# Substitutions in a Minibinder against a TlpA Family Protein Disulfide Reductase

The target was a TlpA family protein disulfide reductase from Burkholderiales, and the binder was a minibinder of 84 residues.

Target sequence: MKRLTLLHSALALTLALSGAWVGAQGRPATAAPSTLNATTTEGNVFDTSRLKGKVVLIFYWSTQCAVCRSHLPELRANMAGWKGKPFELVTVNMDANPEEWRSYESIAAKTQSVRPIALWSGEKLNFKLPVTVVIDSAGKEAMRLEGRIAPDAWNMVADLLP

Starting binder sequence: RRRRRIRRRYRRRLRRRLRRIRGSPEERKKILEKLASKEGVEEMSEVLKEEGKEEGDNDIDKLSKEEIEDVYADVLFEELFKLR

Predicted structure:
Amino acid sequence: MKRLTLLHSALALTLALSGAWVGAQGRPATAAPSTLNATTTEGNVFDTSRLKGKVVLIFYWSTQCAVCRSHLPELRANMAGWKGKPFELVTVNMDANPEEWRSYESIAAKTQSVRPIALWSGEKLNFKLPVTVVIDSAGKEAMRLEGRIAPDAWNMVADLLP
Amino acid sequence: RRRRRIRRRYRRRLRRRLRRIRGSPEERKKILEKLASKEGVEEMSEVLKEEGKEEGDNDIDKLSKEEIEDVYADVLFEELFKLR
């Protein structure tokens, strides 16, 4: 009886050692939040640990993309509707030069009561905008939309929330 | 779909009003920059709601605060960009 219990304990210890060595950041699966490499309006590299455990909608856009800007009102409205839930709206601007983005975000900061996490990529744009990526609370990509956001997308995001 | 149409009408009314601001490009830029405020959002929304009522458009009241704020910021950005 105790020897079988010790064998089960040894297996549990093996699993525990694997877990202890990896820590909170050591999941081998998707790195969707950790693959986000972008700059805040203050010029700092964004700390992706702020996104852990949350459903994250990442919206890739540019100031020259009218279709992109046309979605911002409903993105912010849904973010506000989910106040108190584990949700973050992250916008990633793809402008080659950040100055127009900074100008836009300055106006937004002065006029908007609820703000997304607004970031600038700094990477060369090599895909069509907008792109919307939804990351579940486990850090896995749950949805990817190219182009306009279909209205039923919001129900799919809501289903990921508690 | 209905909310997108309401936002589009609000955007059009806002754009029309901002383009009526008189002055040189520099003077108009200064006025638009001062309108970049929460007070500007609230005051303009009151004006546009009154104009909508006079034209029989009661749907503007259905926009959320966040929707009004985002349309406002976007239109201000567009108009200021044109004056650079």

The structures were predicted, and the changes in binding came from a computational model that scored those predicted interfaces; nothing was measured.

## 1. Mutant A36E + E69H

The first mutant carried two substitutions in the starting design, which served as the first incumbent. Ala36 lay in a binder loop and made only loose contact with target residues Ile107, Lys110 and Thr111. Glu69, on the binder's fifth helix, did far more: it formed a salt bridge with target Arg76, packed against Gln112, and hydrogen-bonded to both the side chain and the backbone of Ser113.

The A36E + E69H variant was predicted to engage the target far less strongly than the incumbent did, and the starting design was retained. Neither new side chain could be placed reliably at the interface, so no replacement contacts can be described. The loss of a negative charge opposite Arg76 may have contributed, but the two substitutions were not separated.

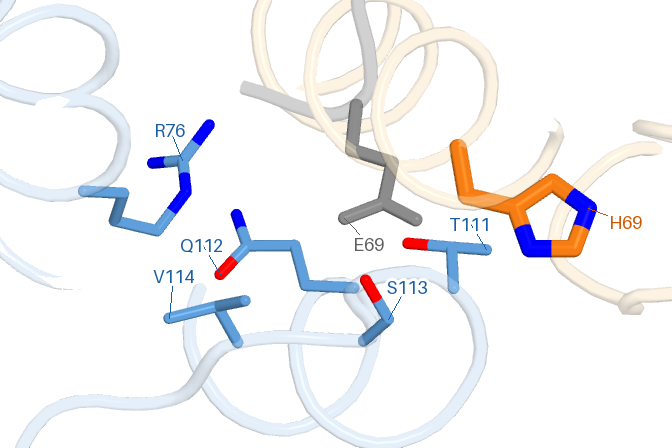
Close-up of E69H, with the old side chain in gray, the new one in orange and target residues Arg76, Thr111, Gln112, Ser113 and Val114 in blue. These views use one predicted model apiece and draw its polar contacts as dashes; a bond that most other predictions lack is treated as absent in the text.

## 2. Mutant R1Q

Arg1 sat at the very start of the binder chain and had no lasting contact with the target. R1Q replaced its positive charge with a neutral, polar side chain.

If R1Q went ahead, the incumbent was predicted to be matched as a binder of the target, and it stayed in place. Gln1 made no lasting contact either, which fits a position lying outside the interface.

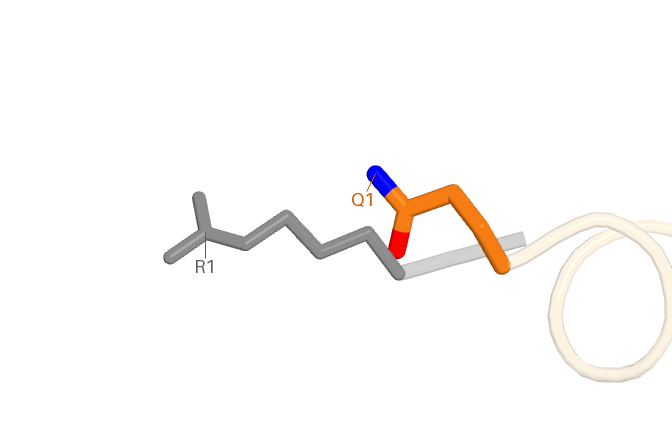
Close-up of R1Q, with no target residue near enough to be drawn.

## 3. Mutant E67R

Glu67, on helix 5 of the binder, lightly touched target residues Pro73 and Ala77. E67R reversed its charge and lengthened the side chain.

According to the structural model, E67R decreased binding to the target, and the incumbent was kept. Arg67 retained only a light touch on Pro73. Elsewhere, binder Arg7 no longer packed on Pro73, Glu66 no longer packed on Ala80, and Glu78 lost its salt bridge with target Arg69. A likely reason is charge, since the new arginine was placed on a helix that faces the target's own Arg69 and Arg76.

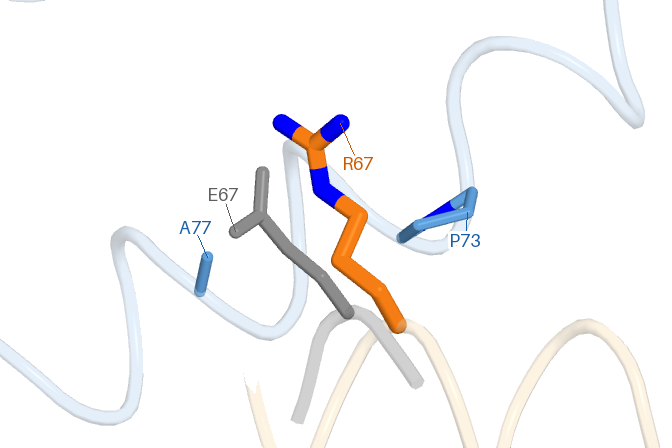
Close-up of E67R, with target residues Pro73 and Ala77.

## 4. Mutant S45K

Ser45 lay on helix 3 of the binder, without lasting contact with the target. S45K exchanged this small polar residue for a long, positively charged one.

The S45K variant was predicted to engage the target about as strongly as the incumbent did, so the starting design remained the reference. Lys45 also found no lasting partner on the target, and the position appears to be a bystander.

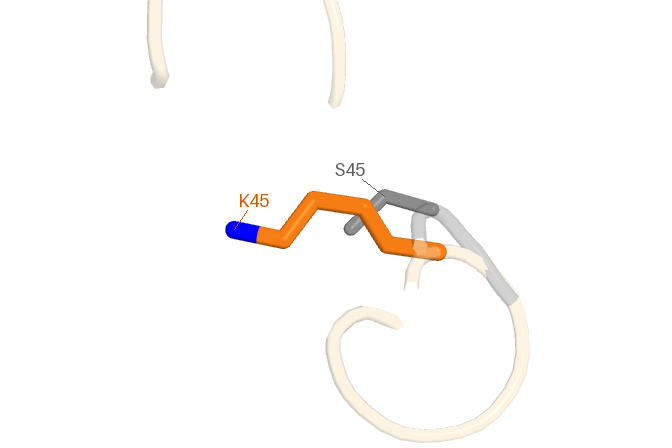
Close-up of S45K, with no target residue near enough to be drawn.

## 5. Mutant Y72W + F77M

Both substitutions fell on helix 5. Tyr72 packed against target Thr111, while Phe77 was buried more deeply, against Thr63, Tyr104 and Ile107. Y72W enlarged one aromatic side chain, and F77M replaced the other with a flexible, non-aromatic one.

If Y72W + F77M went ahead, the incumbent was predicted to be by far the better binder of the target. It was therefore retained. The model placed neither Trp72 nor Met77 with confidence, so the contacts cannot show which substitution mattered more. Loss of the aromatic ring at position 77 is one plausible cause.

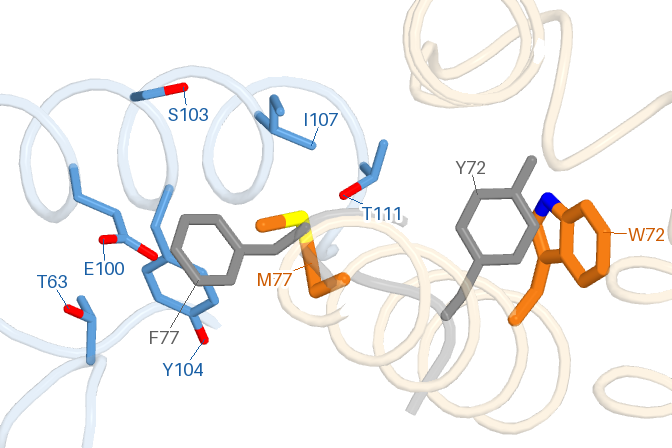
Close-up of Y72W and F77M, with target residues Thr63, Glu100, Ser103, Tyr104, Ile107 and Thr111.

## 6. Mutant K38Y

Lys38, near the start of helix 3, was held to the target in two ways: its backbone hydrogen-bonded to the backbone of target Lys110, and its side chain packed on Thr111. K38Y put a bulky aromatic ring in place of the flexible lysine chain.

According to the structural model, K38Y decreased binding to the target, and the incumbent stood. The backbone hydrogen bond survived, as it does not depend on the side chain, but the packing on Thr111 was gone. Binder Arg7 also lost its contact with Pro73. The rigid ring probably fitted less well beside Thr111 than the lysine had.

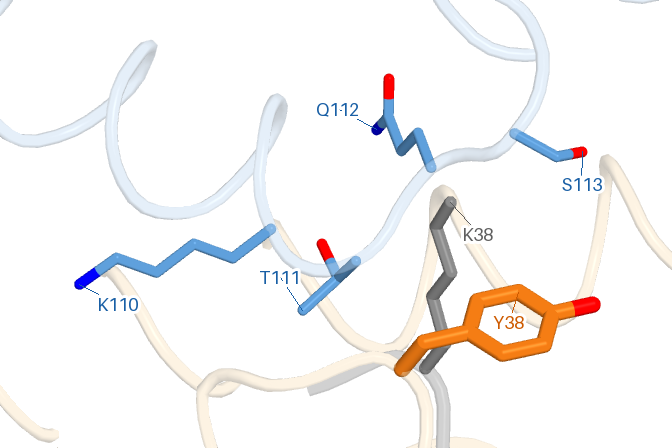
Close-up of K38Y, with target residues Lys110, Thr111, Gln112 and Ser113.

## 7. Mutant D70S

Asp70, on helix 5, packed against target Pro73 and Arg76, formed a salt bridge with Arg76 and hydrogen-bonded to Gln112. D70S replaced it with a small, uncharged residue.

The D70S variant was predicted to engage the target more strongly than the incumbent did, and it became the new incumbent. Ser70 kept only the packing on Pro73. Around it, binder Lys65 gained a hydrogen bond to Ser113, Glu67 packed on Ala77, and Val71 packed on Pro73. The smaller side chain may have let its neighbors settle closer to the target, at a gain that outweighed the lost salt bridge.

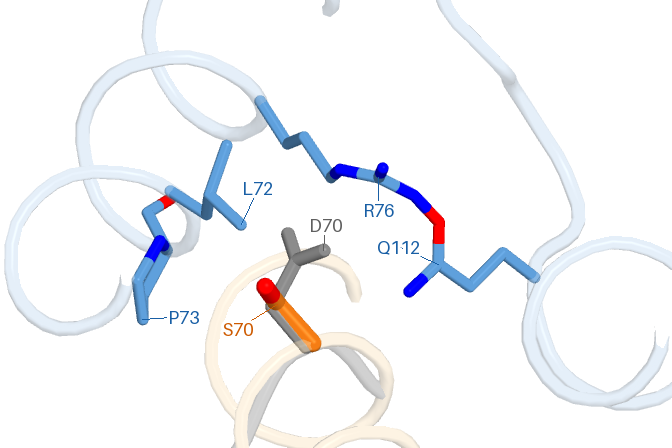
Close-up of D70S, with target residues Leu72, Pro73, Arg76 and Gln112.

## 8. Mutant F77M + F81Q

In the D70S incumbent, Phe77 packed against target residues Thr63, Glu100, Ser103, Tyr104 and Ile107. Phe81, one helical turn further along, packed on Glu100 alone. F77M removed the first aromatic ring, and F81Q exchanged the second for a polar, neutral chain.

If F77M + F81Q went ahead, the incumbent was predicted to be by far the better binder of the target, so D70S was kept. Met77 touched only Tyr104 and Ile107. Gln81 still packed on Glu100 and added a hydrogen bond to it, but binder Leu76 and Leu80 both lost their packing on Ile107. The narrower coverage by methionine probably weakened this greasy patch, although the pairing leaves the share of each substitution open.

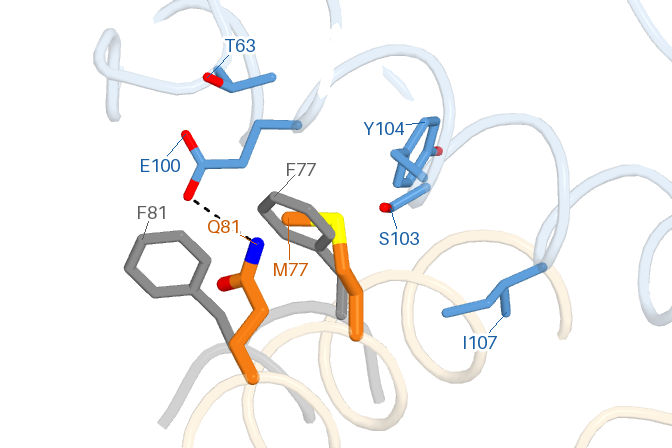
Close-up of F77M and F81Q, with target residues Thr63, Glu100, Ser103, Tyr104 and Ile107.

## 9. Mutant K65E

Lys65, at the start of helix 5, made the hydrogen bond to target Ser113 that had appeared with D70S. K65E reversed the charge at this position.

According to the structural model, K65E decreased binding to the target, and the D70S design remained the incumbent. Glu65 only grazed Ser113, without the hydrogen bond. Arg7 and Glu67 of the binder also lost their packing on Pro73, and Phe77 lost its contact with Glu100. The shorter glutamate may simply not have replaced what lysine provided.

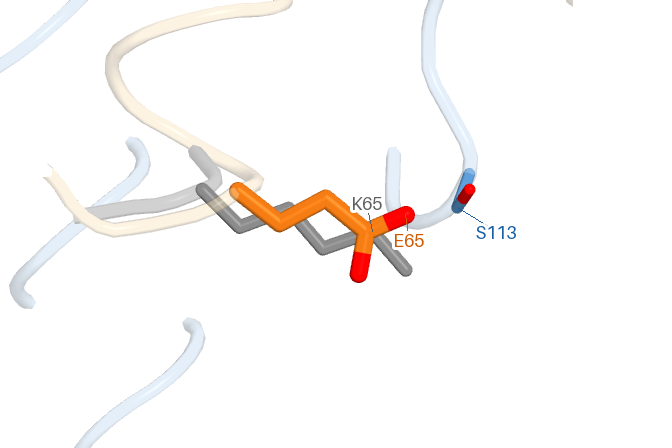
Close-up of K65E, with target residue Ser113.

## 10. Mutant A36G

Ala36, in the loop before helix 3, again sat loosely against target residues Ile107, Lys110 and Thr111. A36G removed its only side-chain carbon.

The A36G variant was predicted to engage the target far less strongly than the incumbent did, and it was not carried forward. Gly36 stayed loosely near Lys110 and Thr111 but no longer reached Ile107. Binder Lys65 lost its hydrogen bond to Ser113, and Glu67 its packing on Pro73. Arg4 also moved away from target Arg148, a contact between like charges that would not be expected to help binding. Glycine's greater flexibility may have loosened the loop, since the small direct contact lost seems too slight to explain so large a drop.

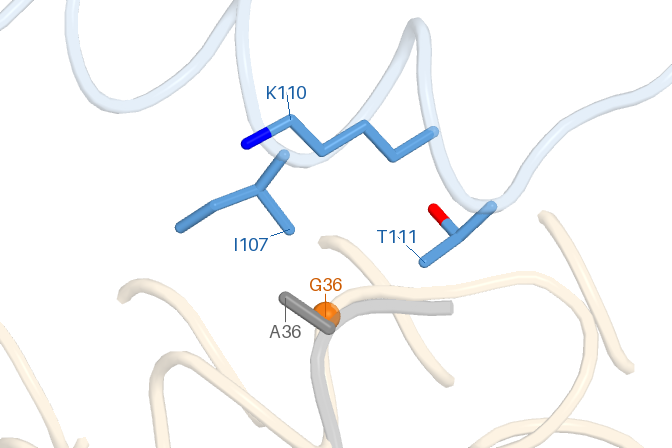
Close-up of A36G, with target residues Ile107, Lys110 and Thr111.

## 11. Mutant E67K

Glu67 packed against target residues Pro73 and Ala77 in the incumbent. E67K reversed its charge, this time with lysine.

If E67K went ahead, the incumbent was predicted to be by far the better binder of the target, and D70S held its place. Lys67 packed on the same two residues, and the only recorded loss was the contact between binder Phe77 and Ser103. Packing therefore explains little. As with arginine at this position, a positive charge near target Arg76 was probably unfavorable.

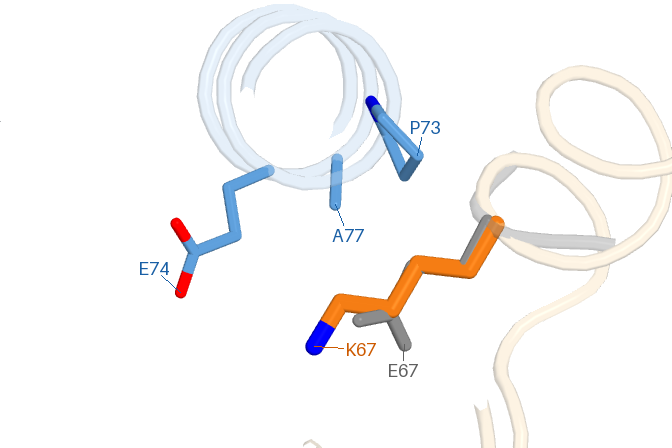
Close-up of E67K, with target residues Pro73, Glu74 and Ala77.

## 12. Mutant F81K

Phe81, near the end of helix 5, packed on target Glu100. F81K replaced its aromatic ring with a long, positively charged chain.

According to the structural model, F81K increased binding to the target, and the design carrying both D70S and F81K became the incumbent. Lys81 still packed on Glu100 and now formed a salt bridge with it. At target Arg76, the binder gained a hydrogen bond from the backbone of Glu66, a salt bridge from Glu69 and a hydrogen bond from Ser70. In exchange, Glu67 lost its packing on Ala77 and Val71 its packing on Pro73. The opposite charges at Lys81 and Glu100 offer the simplest explanation.

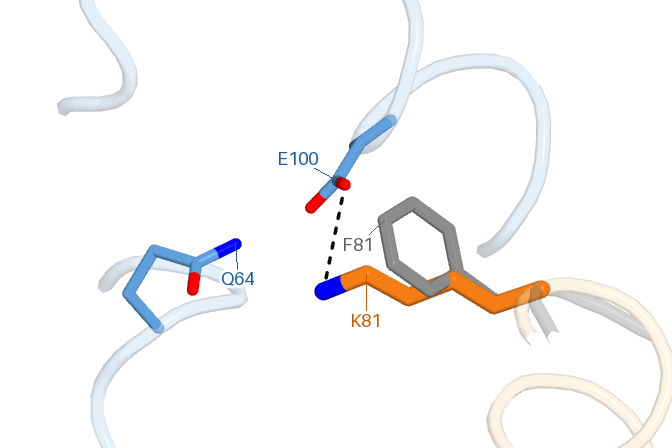
Close-up of F81K, with target residues Gln64 and Glu100.

## 13. Mutant A36L

In the new incumbent, Ala36 lightly touched target residues Lys110 and Thr111. A36L gave the loop a larger, greasy side chain.

The A36L variant was predicted to engage the target about as strongly as the incumbent did, which was retained. Leu36 packed on Ile107 and Lys110, and binder Lys38 gained packing on Ser113, but Leu76 lost its own packing on Ile107. The gains and the loss may have roughly cancelled.

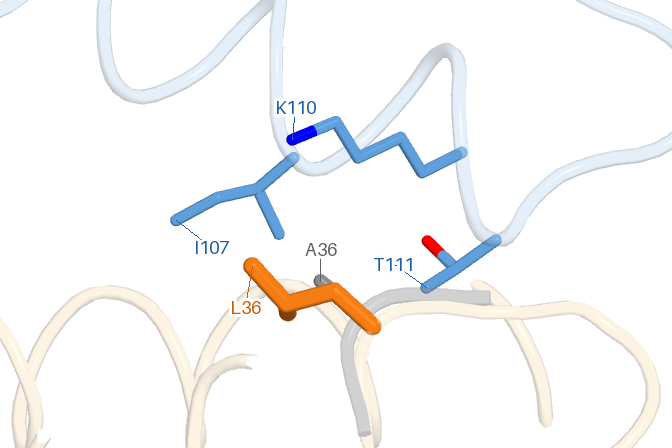
Close-up of A36L, with target residues Ile107, Lys110 and Thr111.

## 14. Mutant E67R + E69R

Glu67 packed on target Pro73, while Glu69 held a salt bridge with Arg76 and packed on Gln112. E67R + E69R reversed both charges on the same stretch of helix 5.

If E67R + E69R went ahead, the incumbent was predicted to be by far the better binder of the target, and it was kept. Arg67 packed on Pro73 and Ala77, and Arg69 on Thr111 and Gln112, but the salt bridge with Arg76 was gone. Also lost were the packing of binder Val41 on Thr111, the hydrogen bond from Lys65 to Ser113 and the one from the Glu66 backbone to Arg76. Two added positive charges near Arg76 probably repelled it, though their separate effects cannot be told apart here.

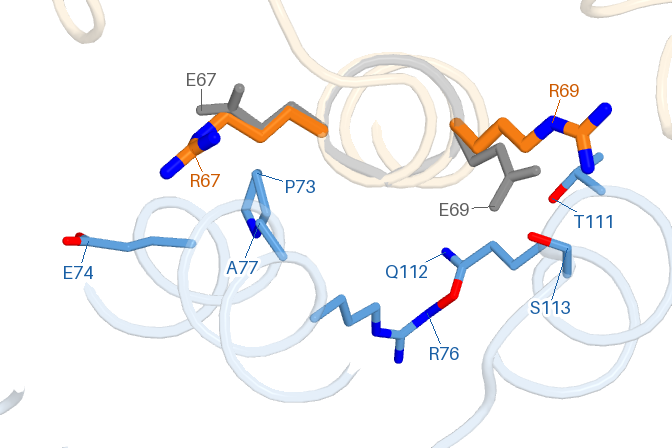
Close-up of E67R and E69R, with target residues Pro73, Glu74, Arg76, Ala77, Thr111, Gln112 and Ser113.

## 15. Mutant R1Q + S37T

Arg1 still had no lasting contact with the target. Ser37, in the loop before helix 3, lightly touched target residues Lys110 and Thr111. R1Q was combined with S37T, which added a methyl group while keeping the hydroxyl.

According to the structural model, R1Q + S37T increased binding to the target, and both substitutions were carried into the new incumbent. Gln1 remained without a partner, and Thr37 touched the same two residues as lightly as serine had. The contacts thus do not explain the gain. R1Q alone had made no difference in the starting design, but S37T was not tested alone.

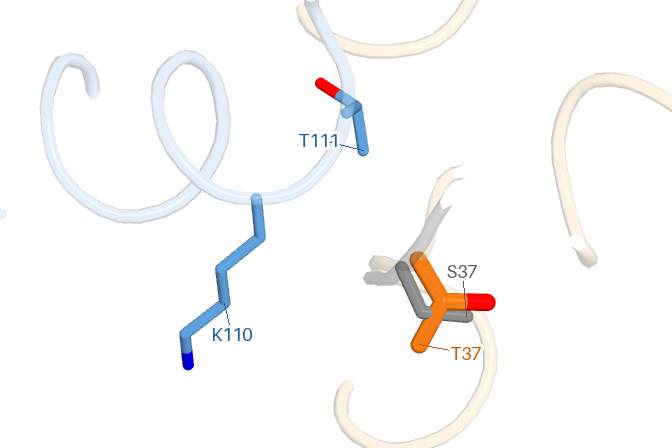
Close-up of S37T, with target residues Lys110 and Thr111.

## 16. Mutant S70D

Ser70, introduced earlier, packed on target Pro73 and hydrogen-bonded to Arg76. S70D restored the original aspartate in the context of the newer substitutions.

The S70D variant was predicted to engage the target less strongly than the incumbent did, so serine was retained. Asp70 packed on Pro73 and Arg76, and regained both the salt bridge with Arg76 and the hydrogen bond to Gln112. However, the backbone of binder Glu66 lost its hydrogen bond to Arg76, and Asp74 its packing on Arg69. The larger, charged residue may have disturbed its neighbors by more than its own contacts returned.

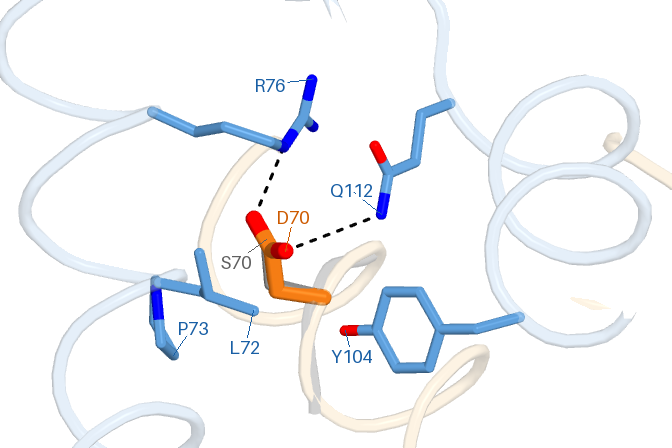
Close-up of S70D, with target residues Leu72, Pro73, Arg76, Tyr104 and Gln112.

## The final design

The overall best design was the incumbent that carried R1Q, S37T, D70S and F81K. It was predicted to bind far more strongly than the starting design.

Final binder sequence: QRRRRIRRRYRRRLRRRLRRIRGSPEERKKILEKLATKEGVEEMSEVLKEEGKEEGDNDIDKLSKEEIESVYADVLFEELKKLR

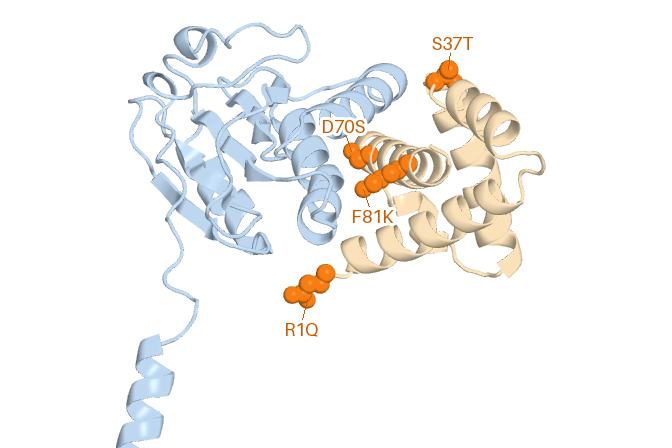
The whole final complex, with the target in pale blue, the binder in pale orange and the side chains that differ from the start as orange spheres.

## What this target wants from a binder

The predictions favored a binder whose fifth helix carried most of the interface, supported by helix 3 and the loop before it. At the center, position 77 appeared to need a large aromatic side chain against Thr63, Glu100, Ser103, Tyr104 and Ile107 of the target. Both mutants with methionine there fell far behind, though each carried a second substitution.

Around target Arg69 and Arg76, the predictions favored acidic residues on the binder. Position 67 should stay negative, since lysine and arginine each lowered predicted binding when tested alone. Glu69 also looked valuable for its salt bridge with Arg76, but it was only ever changed alongside another residue. More negative charge was not always better: at position 70, small, neutral serine was preferred to aspartate in two different backgrounds, despite the salt bridge that aspartate formed.

Near target Glu100, the preference was the reverse. Lysine at position 81 was favored over phenylalanine, and a positive charge there is the natural match. Lysine also suited position 65, beside Ser113, and position 38, beside Thr111, where glutamate and tyrosine respectively did worse.

In the loop, position 36 tolerated alanine or leucine, whereas glycine was strongly disfavored. Threonine at position 37 arrived with a gain that was neither isolated nor explained by contacts. Positions 1 and 45 lay away from the target, and changing either alone made little difference. The predictions therefore advise against positive charge facing Arg76, loss of the aromatic ring at position 77, and glycine at position 36.